# Tuning an antibody against an archaeal oxidoreductase

The target is an oxidoreductase from unclassified Candidatus Bathyarchaeota, or possibly one domain of it.

Target sequence: MAMTLDLSGLVCPVPLVRSRKAMENMEPGDVLEIIVDSEDSRVNILMAAKELSLEIKRATRDAEGRWHIIVRKG

Starting antibody Fv, numbered sequentially along each chain: VH: EVQLLESGGGLVQPGGSLRLSCAASGFSLSNLHINWVRQAPGKGLEWVSSIQGLGGKTYYADSVKGRFTISRDNSKNTLYLQMNSLRAEDTAVYYCAGFDSSLFMYVWGQGTTVTVSS VL: DIQMTQSPSSLSASVGDRVTITCRSSQRVSEGLNWYQQKPGKAPKLLIFVADNLNSGVPSRFRGSGSETDFTLTISGLQPEDSATYYCQQTRRYRRTFGGGTKVEIK

Structure prediction before any mutation:
């Protein structure tokens, strides 16, 4: 299952708390896209994904300066 | 033990200056999103200022903008609030508080009292 | 700034009651809302963060709900130690404004 969680415009700790909850609820085979627009959120979300043993498929910046973080649960 | 400890409060005359400190122990301030919050006697909580963890961008309530400056010294693991041109309405208990992403928890200080009176 | 309106401003209830406190924001805050408990002479204590996340060590009788602009703190089975003033705070923006508070008294 694929899902997008757009957290742009939100400030710490909201992006981390919401993204961690979504990542914790992933089932094997799920793909989650997380969109944030701050370096703080990017760093913290990538760290949380590693702690939850998720595969980080992509972490790239778009033309508007927003980060798109794509994680998958194996 | 994770702790935030405020200091530097006291009695000061209107128009004076005071610098508050908020020392962190048991964790690093470097990535903490941290705020100063105040509470005047018998009143509710009022947000005063914030500093972003990464990048260090600062924000101020309109009531203090131009008079107060929030800053952080990571080498001393300490947050500061420089308060200039103090007014009677700045009288309050000042708390530092923030969310630590690594600990995934909120941390609050005990407060320090500032009294601005003639 | 985002204004936060709490209601009621005060209430009185008995041990065992269900108590509901509401908080409305002037703008959408997308679950960026915290609830605090404060007893006289003490620093505020965080109860709920990001709308419905119970802080560590907080009794399960406290529950947060709501999203966007309308939020609720519910205390199920009120206890004597719950006598306090409760504040909401929006955390959608770095300008983290508070509600005016709700004083809860035990009959």
């Amino acid at each position: 299952m694929a899902m997008t969680l757009d957290l742009s415009g939100l400030v710490c700790p909201v992006p981390l708390v919401r993204s961690r909850k979504a990542m914790e609820n992933m089932e094997p085979g799920d793909v989650l896209e997380i969109i944030v627009d701050s370096e703080d959120s990017r760093v913290n979300i990538l760290m949380a994904a590693k702690e939850l043993s998720l595969e980080i498929k992509r972490a790239t910046r778009d033309a508007e300066g927003r980060w798109h973080i794509i994680v998958r649960k194996g | 033990e994770v702790q935030l400890l405020e200091s530097g409060g006291g009695l000061v005359q209107p128009g004076g200056s005071l610098r508050l400190s908020c020392a962190a122990s048991g964790f690093s301030l470097s990535n903490l999103h941290i705020n100063w919050v105040r509470q005047a006697p018998g009143k509710g909580l009022e947000w005063v200022s914030s500093i972003q963890g990464l990048g260090g961008k600062t924000y101020y309530a309109d009531s203090v903008k131009g008079r107060f400056t929030i800053s952080r010294d990571n080498s001393k693991n300490t947050l500061y609030l420089q308060m200039n041109s103090l007014r009677a309405e700045d009288t309050a208990v000042y708390y530092c508080a923030g969310f630590d992403s690594s600990l995934f928890m909120y941390v609050w200080g005990q407060g320090t009292t500032v009294t601005v009176s003639s | 700034d985002i204004q936060m309106t709490q209601s009621p401003s005060s209430l009185s209830a008995s041990v065992g009651d269900r108590v509901t406190i509401t908080c409305r924001s002037s703008q959408r805050v997308s679950e960026g809302l915290n609830w605090y408990q404060q007893k006289p002479g003490k620093a505020p204590k965080l109860l709920i963060f990001v709308a419905d996340n119970l802080n560590s060590g907080v009794p399960s009788r406290f529950r947060g709900s709501g999203s966007e602009t309308d939020f609720t703190l519910t205390i199920s089975g009120l206890q004597p130690e719950d006598s306090a003033t409760y504040y909401c705070q929006q955390t959608r923006r770095y300008r983290r404004t508070f509600g005016g508070g709700t004083k809860v008294e035990i009959k």

All structures and binding effects here are computed predictions that only experiments could confirm.

## Light-chain N53M/R93S

What does light-chain N53M/R93S do to the starting antibody, our first template? Predicted binding is unchanged, so the template stays. In CDR-L2, N53 only grazes target V17 and K21, whereas methionine rests against V17. Position 93 in CDR-L3 skims target V11 as either arginine or serine. Meanwhile, heavy-chain L54 loses touch with target V43, which may offset the new nonpolar contact.

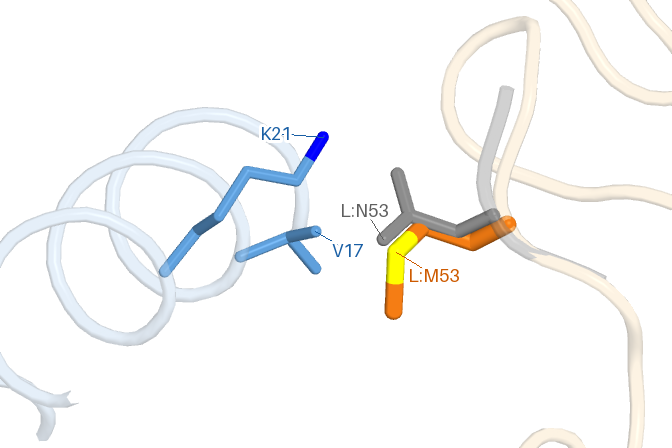
Light-chain N53M near target V17 and K21, with the old side chain gray, the new one orange and target residues blue. The close-ups each come from a single predicted structure, whose polar contacts are dashed; some don't hold up in repeat predictions, and the text doesn't count them.

## Light-chain F49W

How does a larger ring fare in light-chain F49W? The design comes out behind in the prediction and is dropped. Both rings at this framework position lie against V17 on a target helix. The design even adds a contact between heavy-chain F99 and target L16, and a hydrogen bond from light-chain N53 to target K21. The contacts therefore do not explain the loss.

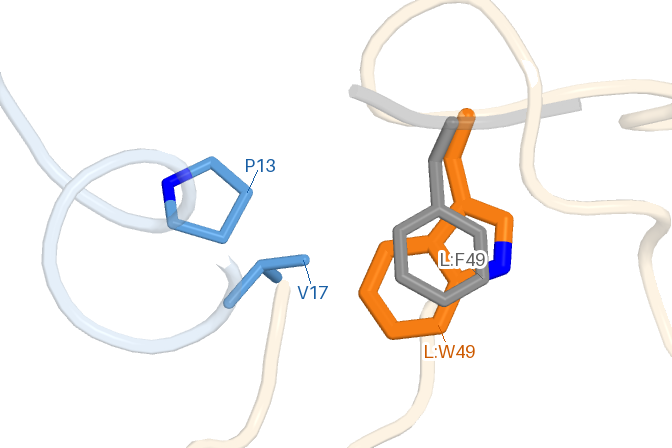
Light-chain F49W beside target P13 and V17.

## Light-chain R92V/R96F

What if two CDR-L3 arginines turn hydrophobic, as in light-chain R92V/R96F? The pair is predicted to be harmless, but with no gain it is not kept. V92 preserves the contact with target L10 and adds a backbone-to-backbone hydrogen bond with target V11. F96 leans on V11, giving up the arginine's hydrogen bond to the target's C12 backbone. Light-chain S30 now meets L10, while light-chain E31 loses its salt bridge to target R18. Gains and losses plausibly cancel.

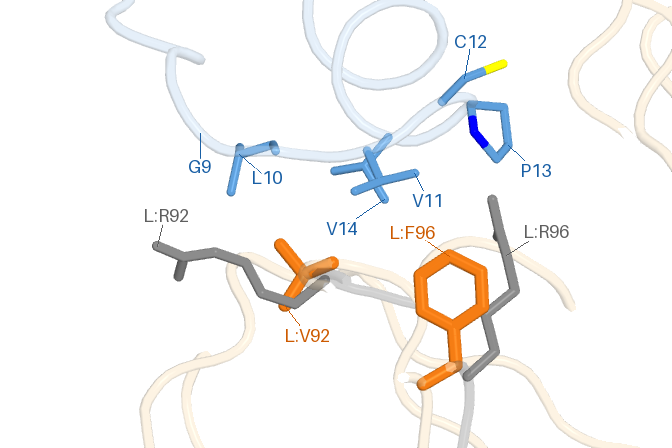
Light-chain R92V/R96F along target residues G9 to V14.

## Heavy-chain F99H

Can histidine stand in for phenylalanine in heavy-chain F99H? Computed binding goes down sharply, and the template stays. F99, in CDR-H3, sits against P13 in a target loop, and aromatic faces pair well with proline rings. With histidine, the complex cannot be modelled reliably, so its new contacts are unknown. A smaller, more polar ring probably makes a poor partner here.

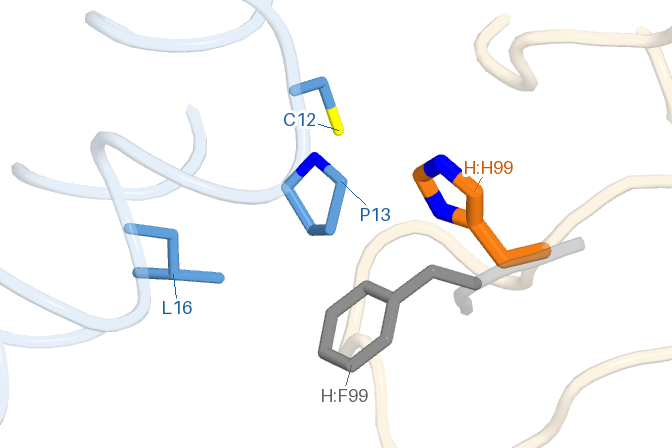
Heavy-chain F99H with target C12, P13 and L16.

## Heavy-chain F99M

What about a flexible, nonpolar side chain, as in heavy-chain F99M? This replacement is predicted to be very harmful and is discarded. No dependable arrangement emerges to show whether methionine takes over the contact with target P13. Taken with the histidine result, this suggests that the site needs a broad, flat, nonpolar face, beyond hydrophobicity alone.

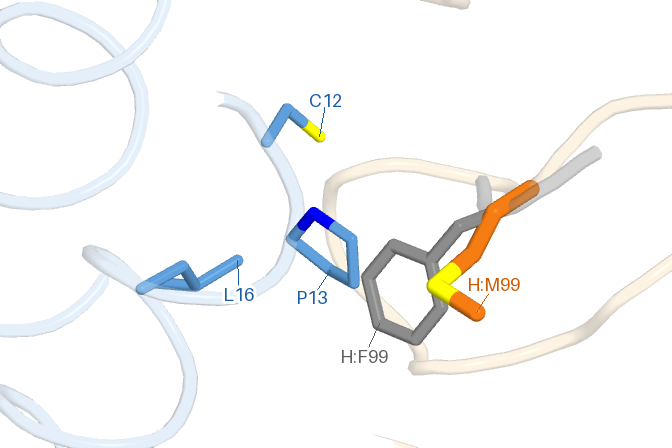
Heavy-chain F99M with target C12, P13 and L16.

## Light-chain F49T/T91S

What follows when two side chains shrink in light-chain F49T/T91S? Predicted binding is reduced, and neither replacement is retained. In the template, F49 covers target V17, while T91 in CDR-L3 just brushes target V11 and V14. The new design's placement is uncertain. Removing nonpolar surface opposite these valines is a likely cost, though the two replacements cannot be separated.

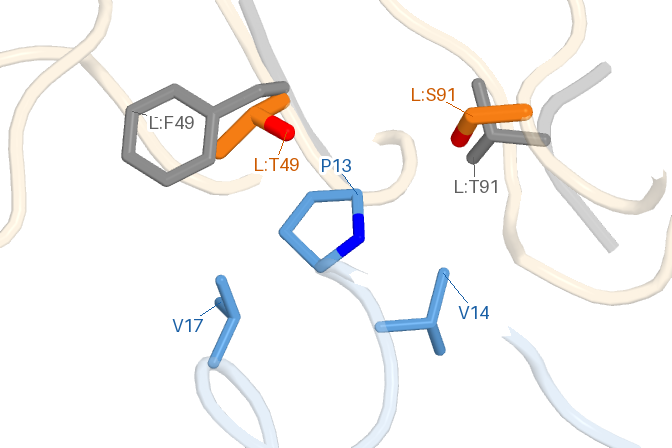
Light-chain F49T/T91S near target P13, V14 and V17.

## Light-chain Y94H

Does exchanging rings in light-chain Y94H matter? The design comes out level in the prediction, leaving the template in place. Histidine lies against target V11 just as tyrosine does. This CDR-L3 contact apparently needs neither tyrosine's size nor its hydroxyl, so a histidine that is costly at one position can be tolerated at another.

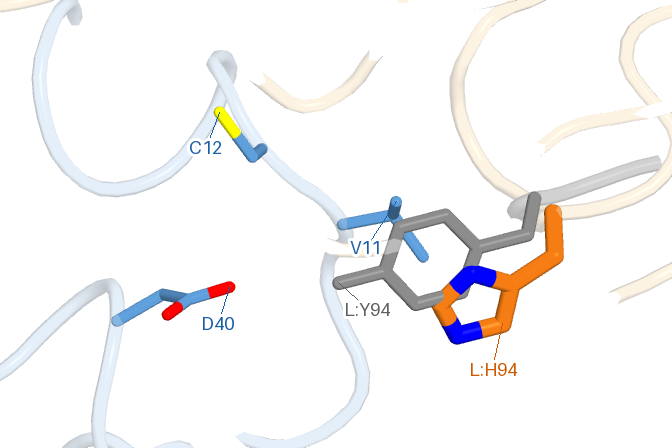
Light-chain Y94H with target V11, C12 and D40.

## Heavy-chain F99I/S101G

How does CDR-H3 respond to heavy-chain F99I/S101G? The design falls far behind in the prediction and is set aside. It removes both the ring against target P13 and the serine side chain that touches and hydrogen-bonds to target N44. The resulting complex is too uncertain to inspect. Losing F99 could account for the drop, given the single replacements there, so the worth of S101 remains open.

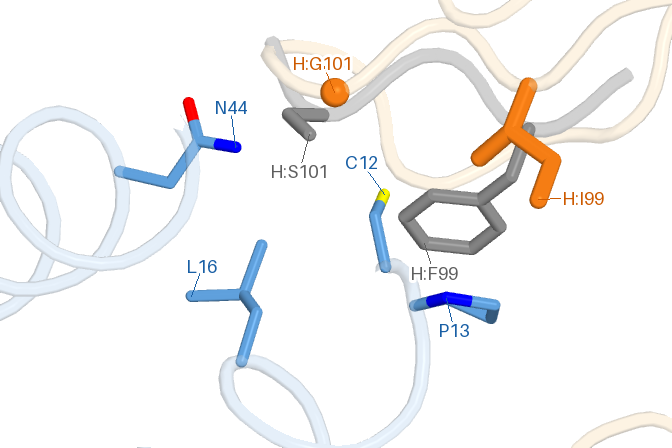
Heavy-chain F99I/S101G with target C12, P13, L16 and N44.

## Light-chain F49P/R92T

What is the effect of light-chain F49P/R92T? Computed binding goes down, so the template is unchanged. The original side chains meet target V17 and L10, respectively, and the new ones cannot be placed with confidence. Proline removes a ring and could strain the framework backbone. Position 92 accepted valine in another pairing, which casts suspicion on F49P without isolating it.

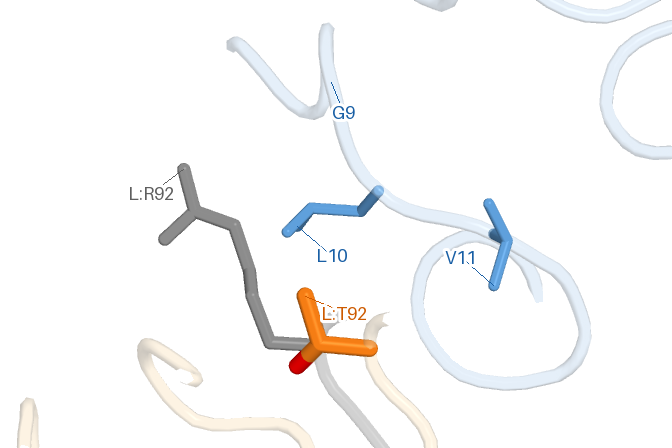
Light-chain R92T beside target G9, L10 and V11.

## Heavy-chain F99V/Y106L

What happens when aliphatic side chains replace two rings in heavy-chain F99V/Y106L? Predicted binding is greatly reduced, and the pair is dropped. Both CDR-H3 aromatics contact target P13 in the template, and without them no trustworthy model of the complex emerges. This fits a need for aromatic cover on the proline, although Y106 is never changed alone.

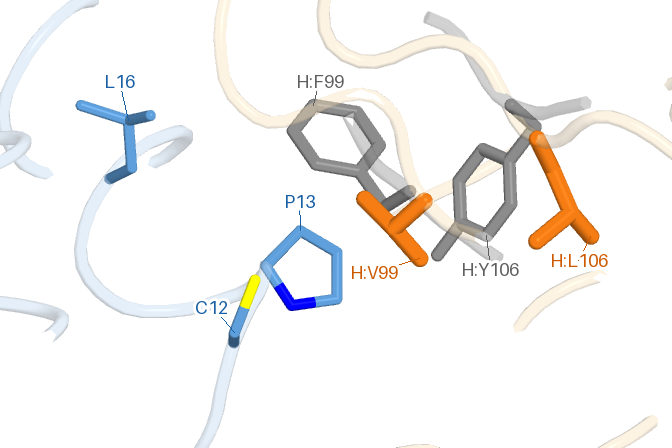
Heavy-chain F99V/Y106L with target C12, P13 and L16.

## Light-chain N55Q

What does one extra methylene do in light-chain N55Q? It is predicted to be helpful, and this design becomes the template. Neither amide at this CDR-L2 position makes a lasting contact with the target. The contacts offer no explanation, and an indirect effect on the loop is only a guess.

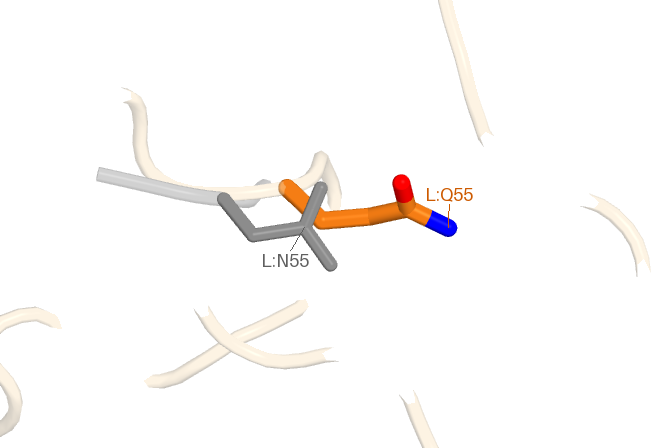
Light-chain N55Q, with no target residue close enough to be drawn.

## Heavy-chain F104Y

How is an added hydroxyl received in heavy-chain F104Y? Computed binding goes up, and the replacement joins N55Q in the template. Before and after, this CDR-H3 ring lies against L16, V17 and R20 on a target helix. Tyrosine keeps the nonpolar face while offering a polar tip, which may suit the neighborhood of a charged arginine. No new hydrogen bond appears, however, so that reason is tentative.

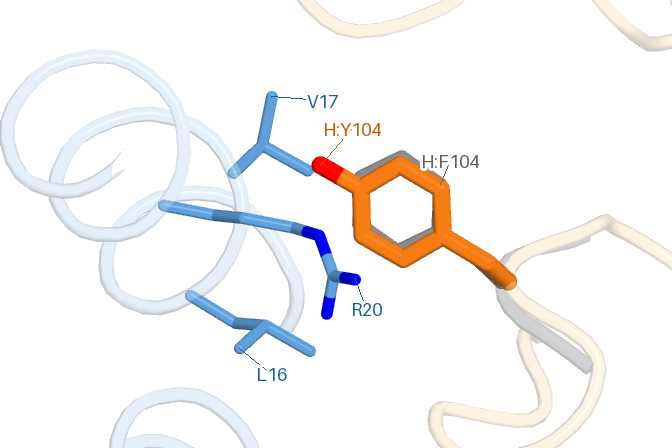
Heavy-chain F104Y against target L16, V17 and R20.

## Light-chain T91I/Y94H

Where does light-chain T91I/Y94H land? It comes out ahead in the prediction, and both replacements enter the template. Threonine only skirts target V11 and V14, whereas isoleucine settles against V14. H94 maintains the contact with V11, and heavy-chain L54 slips away from target V43. Since Y94H alone was neutral on an earlier template, the likelier source of the gain is I91, whose larger, nonpolar side chain suits a valine neighbor.

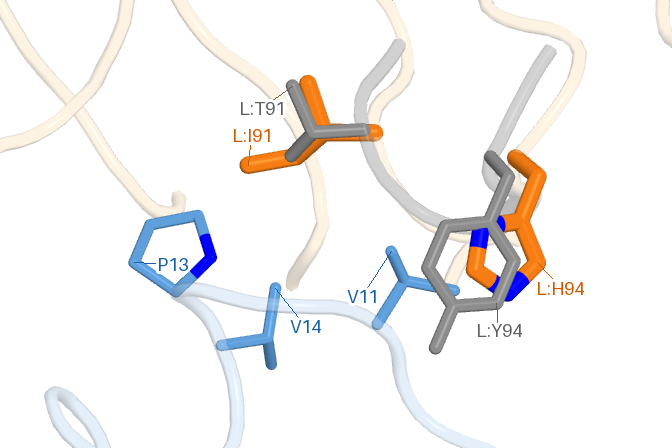
Light-chain T91I/Y94H with target V11, P13 and V14.

## Light-chain R93F

What comes of trading charge for a ring in light-chain R93F? Predicted binding is unchanged, and the template keeps its arginine. Either side chain makes only glancing contact with target V11. Serine did the same earlier, suggesting that this position is too peripheral for its chemistry to matter much.

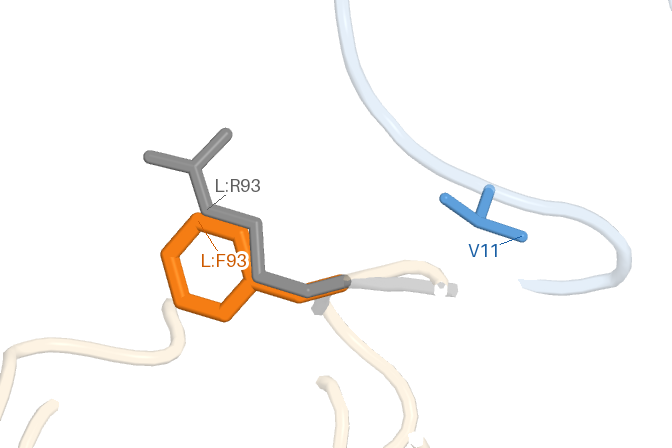
Light-chain R93F near target V11.

## Heavy-chain L54V

Does side-chain length matter in heavy-chain L54V? The replacement is predicted to be harmless but brings no advantage, so leucine stays. Both residues at this CDR-H2 position touch target E39 and D40 and hydrogen-bond to D40 through their backbone. That bond needs no particular side chain, which may explain the tolerance.

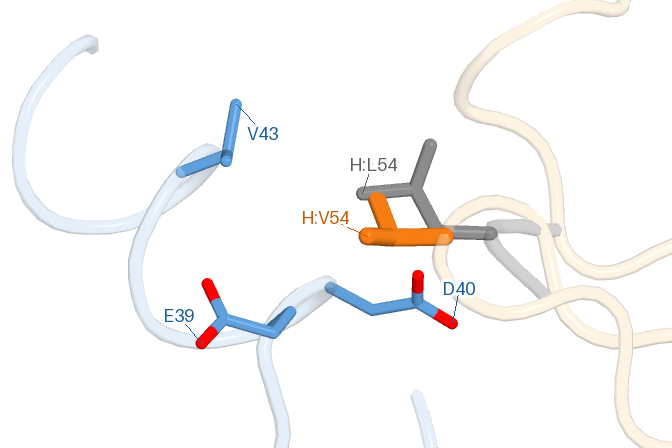
Heavy-chain L54V with target E39, D40 and V43.

## Heavy-chain Q52E/G53M

How do an acid and a methionine fare together in heavy-chain Q52E/G53M? Predicted binding is improved, making this the template. The original CDR-H2 residues hardly reach target D40. M53 now presses against D40 and V43 on a target helix and forms a backbone hydrogen bond to D40, while heavy-chain L54 regains V43. E52 puts a negative charge near D40, which is normally unfavorable. The added contacts may outweigh that repulsion, but neither replacement is tested alone.

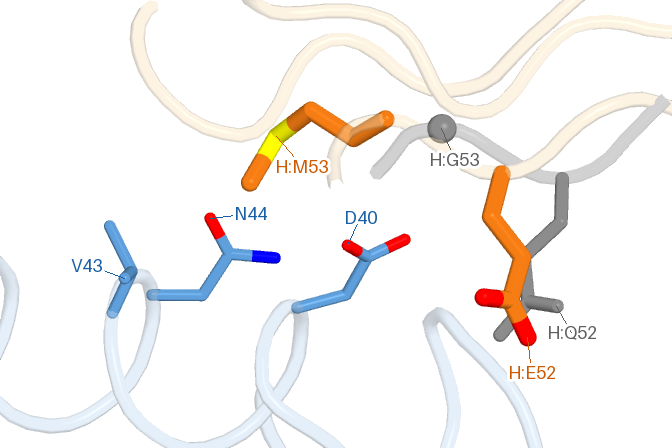
Heavy-chain Q52E/G53M with target D40, V43 and N44.

## Heavy-chain S102R

What does a long, positive side chain do in heavy-chain S102R? Computed binding holds steady, and the replacement is not adopted. Neither serine nor arginine at this CDR-H3 position engages the target consistently, so the charge seems to find no partner. Heavy-chain M53 gains a contact with target N44, without evident benefit.

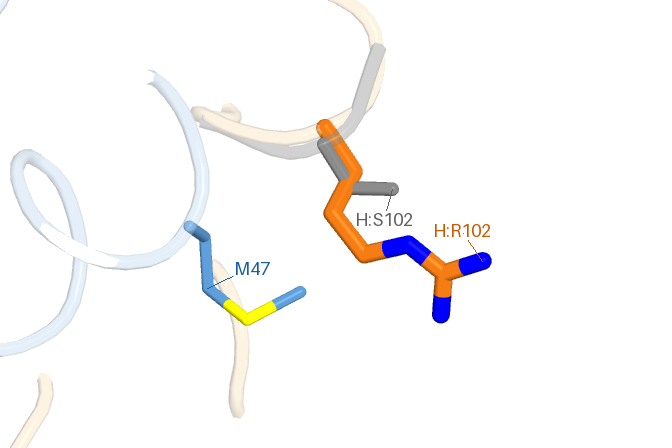
Heavy-chain S102R near target M47.

## The resulting antibody

The best design carries heavy-chain Q52E/G53M/F104Y and light-chain N55Q/T91I/Y94H. It comes out far ahead of the starting antibody in the prediction, with a confidently modelled interface.

Final sequence: VH: EVQLLESGGGLVQPGGSLRLSCAASGFSLSNLHINWVRQAPGKGLEWVSSIEMLGGKTYYADSVKGRFTISRDNSKNTLYLQMNSLRAEDTAVYYCAGFDSSLYMYVWGQGTTVTVSS VL: DIQMTQSPSSLSASVGDRVTITCRSSQRVSEGLNWYQQKPGKAPKLLIFVADNLQSGVPSRFRGSGSETDFTLTISGLQPEDSATYYCQQIRRHRRTFGGGTKVEIK

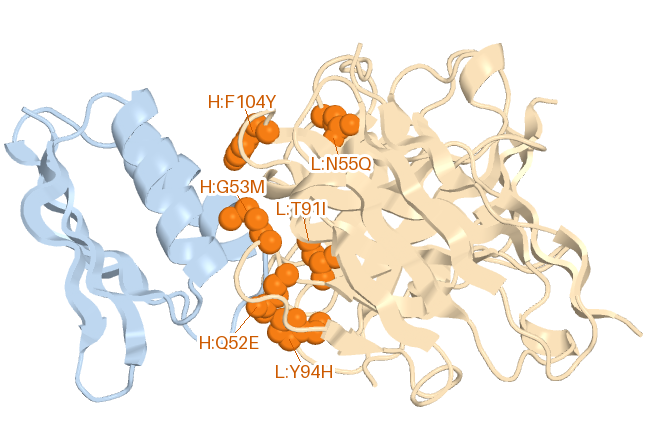
The whole final complex, with the target pale blue, the antibody pale orange and side chains that differ from the start as orange spheres.

## What this target wants

The predictions favor aromatic cover for target P13, supplied by heavy-chain F99 and Y106. F99 is the clearest requirement, since every design that replaces it suffers a large predicted loss. Along the rest of that target loop, light-chain R92 meets L10 and hydrogen-bonds to the G9 backbone, light-chain R96 hydrogen-bonds to the C12 backbone, and heavy-chain H33 touches C12. Either tyrosine or histidine serves at light-chain 94, against target V11.

On the adjoining helix, the predictions favor nonpolar side chains over target V14 and V17, here light-chain I91, V50 and F49, with tyrosine at heavy-chain 104 across target L16, V17 and R20. Light-chain E31 and D52 supply acids opposite target R18 and K21, though their individual worth is untested.

Around target D40 and V43, the favored arrangement combines backbone hydrogen bonds with nonpolar contacts from heavy-chain M53 and L54, while heavy-chain S101 hydrogen-bonds to target N44. Heavy-chain E52 accompanies a predicted gain, but that is no evidence that like charges help. Glutamine is favored at light-chain 55 for reasons the contacts do not reveal.

The predictions argue against replacing heavy-chain F99 with smaller or aliphatic residues, and against enlarging or removing the ring of light-chain F49. They show little to gain from the replacements tried at light-chain 93 and heavy-chain 102, which scarcely reach the target.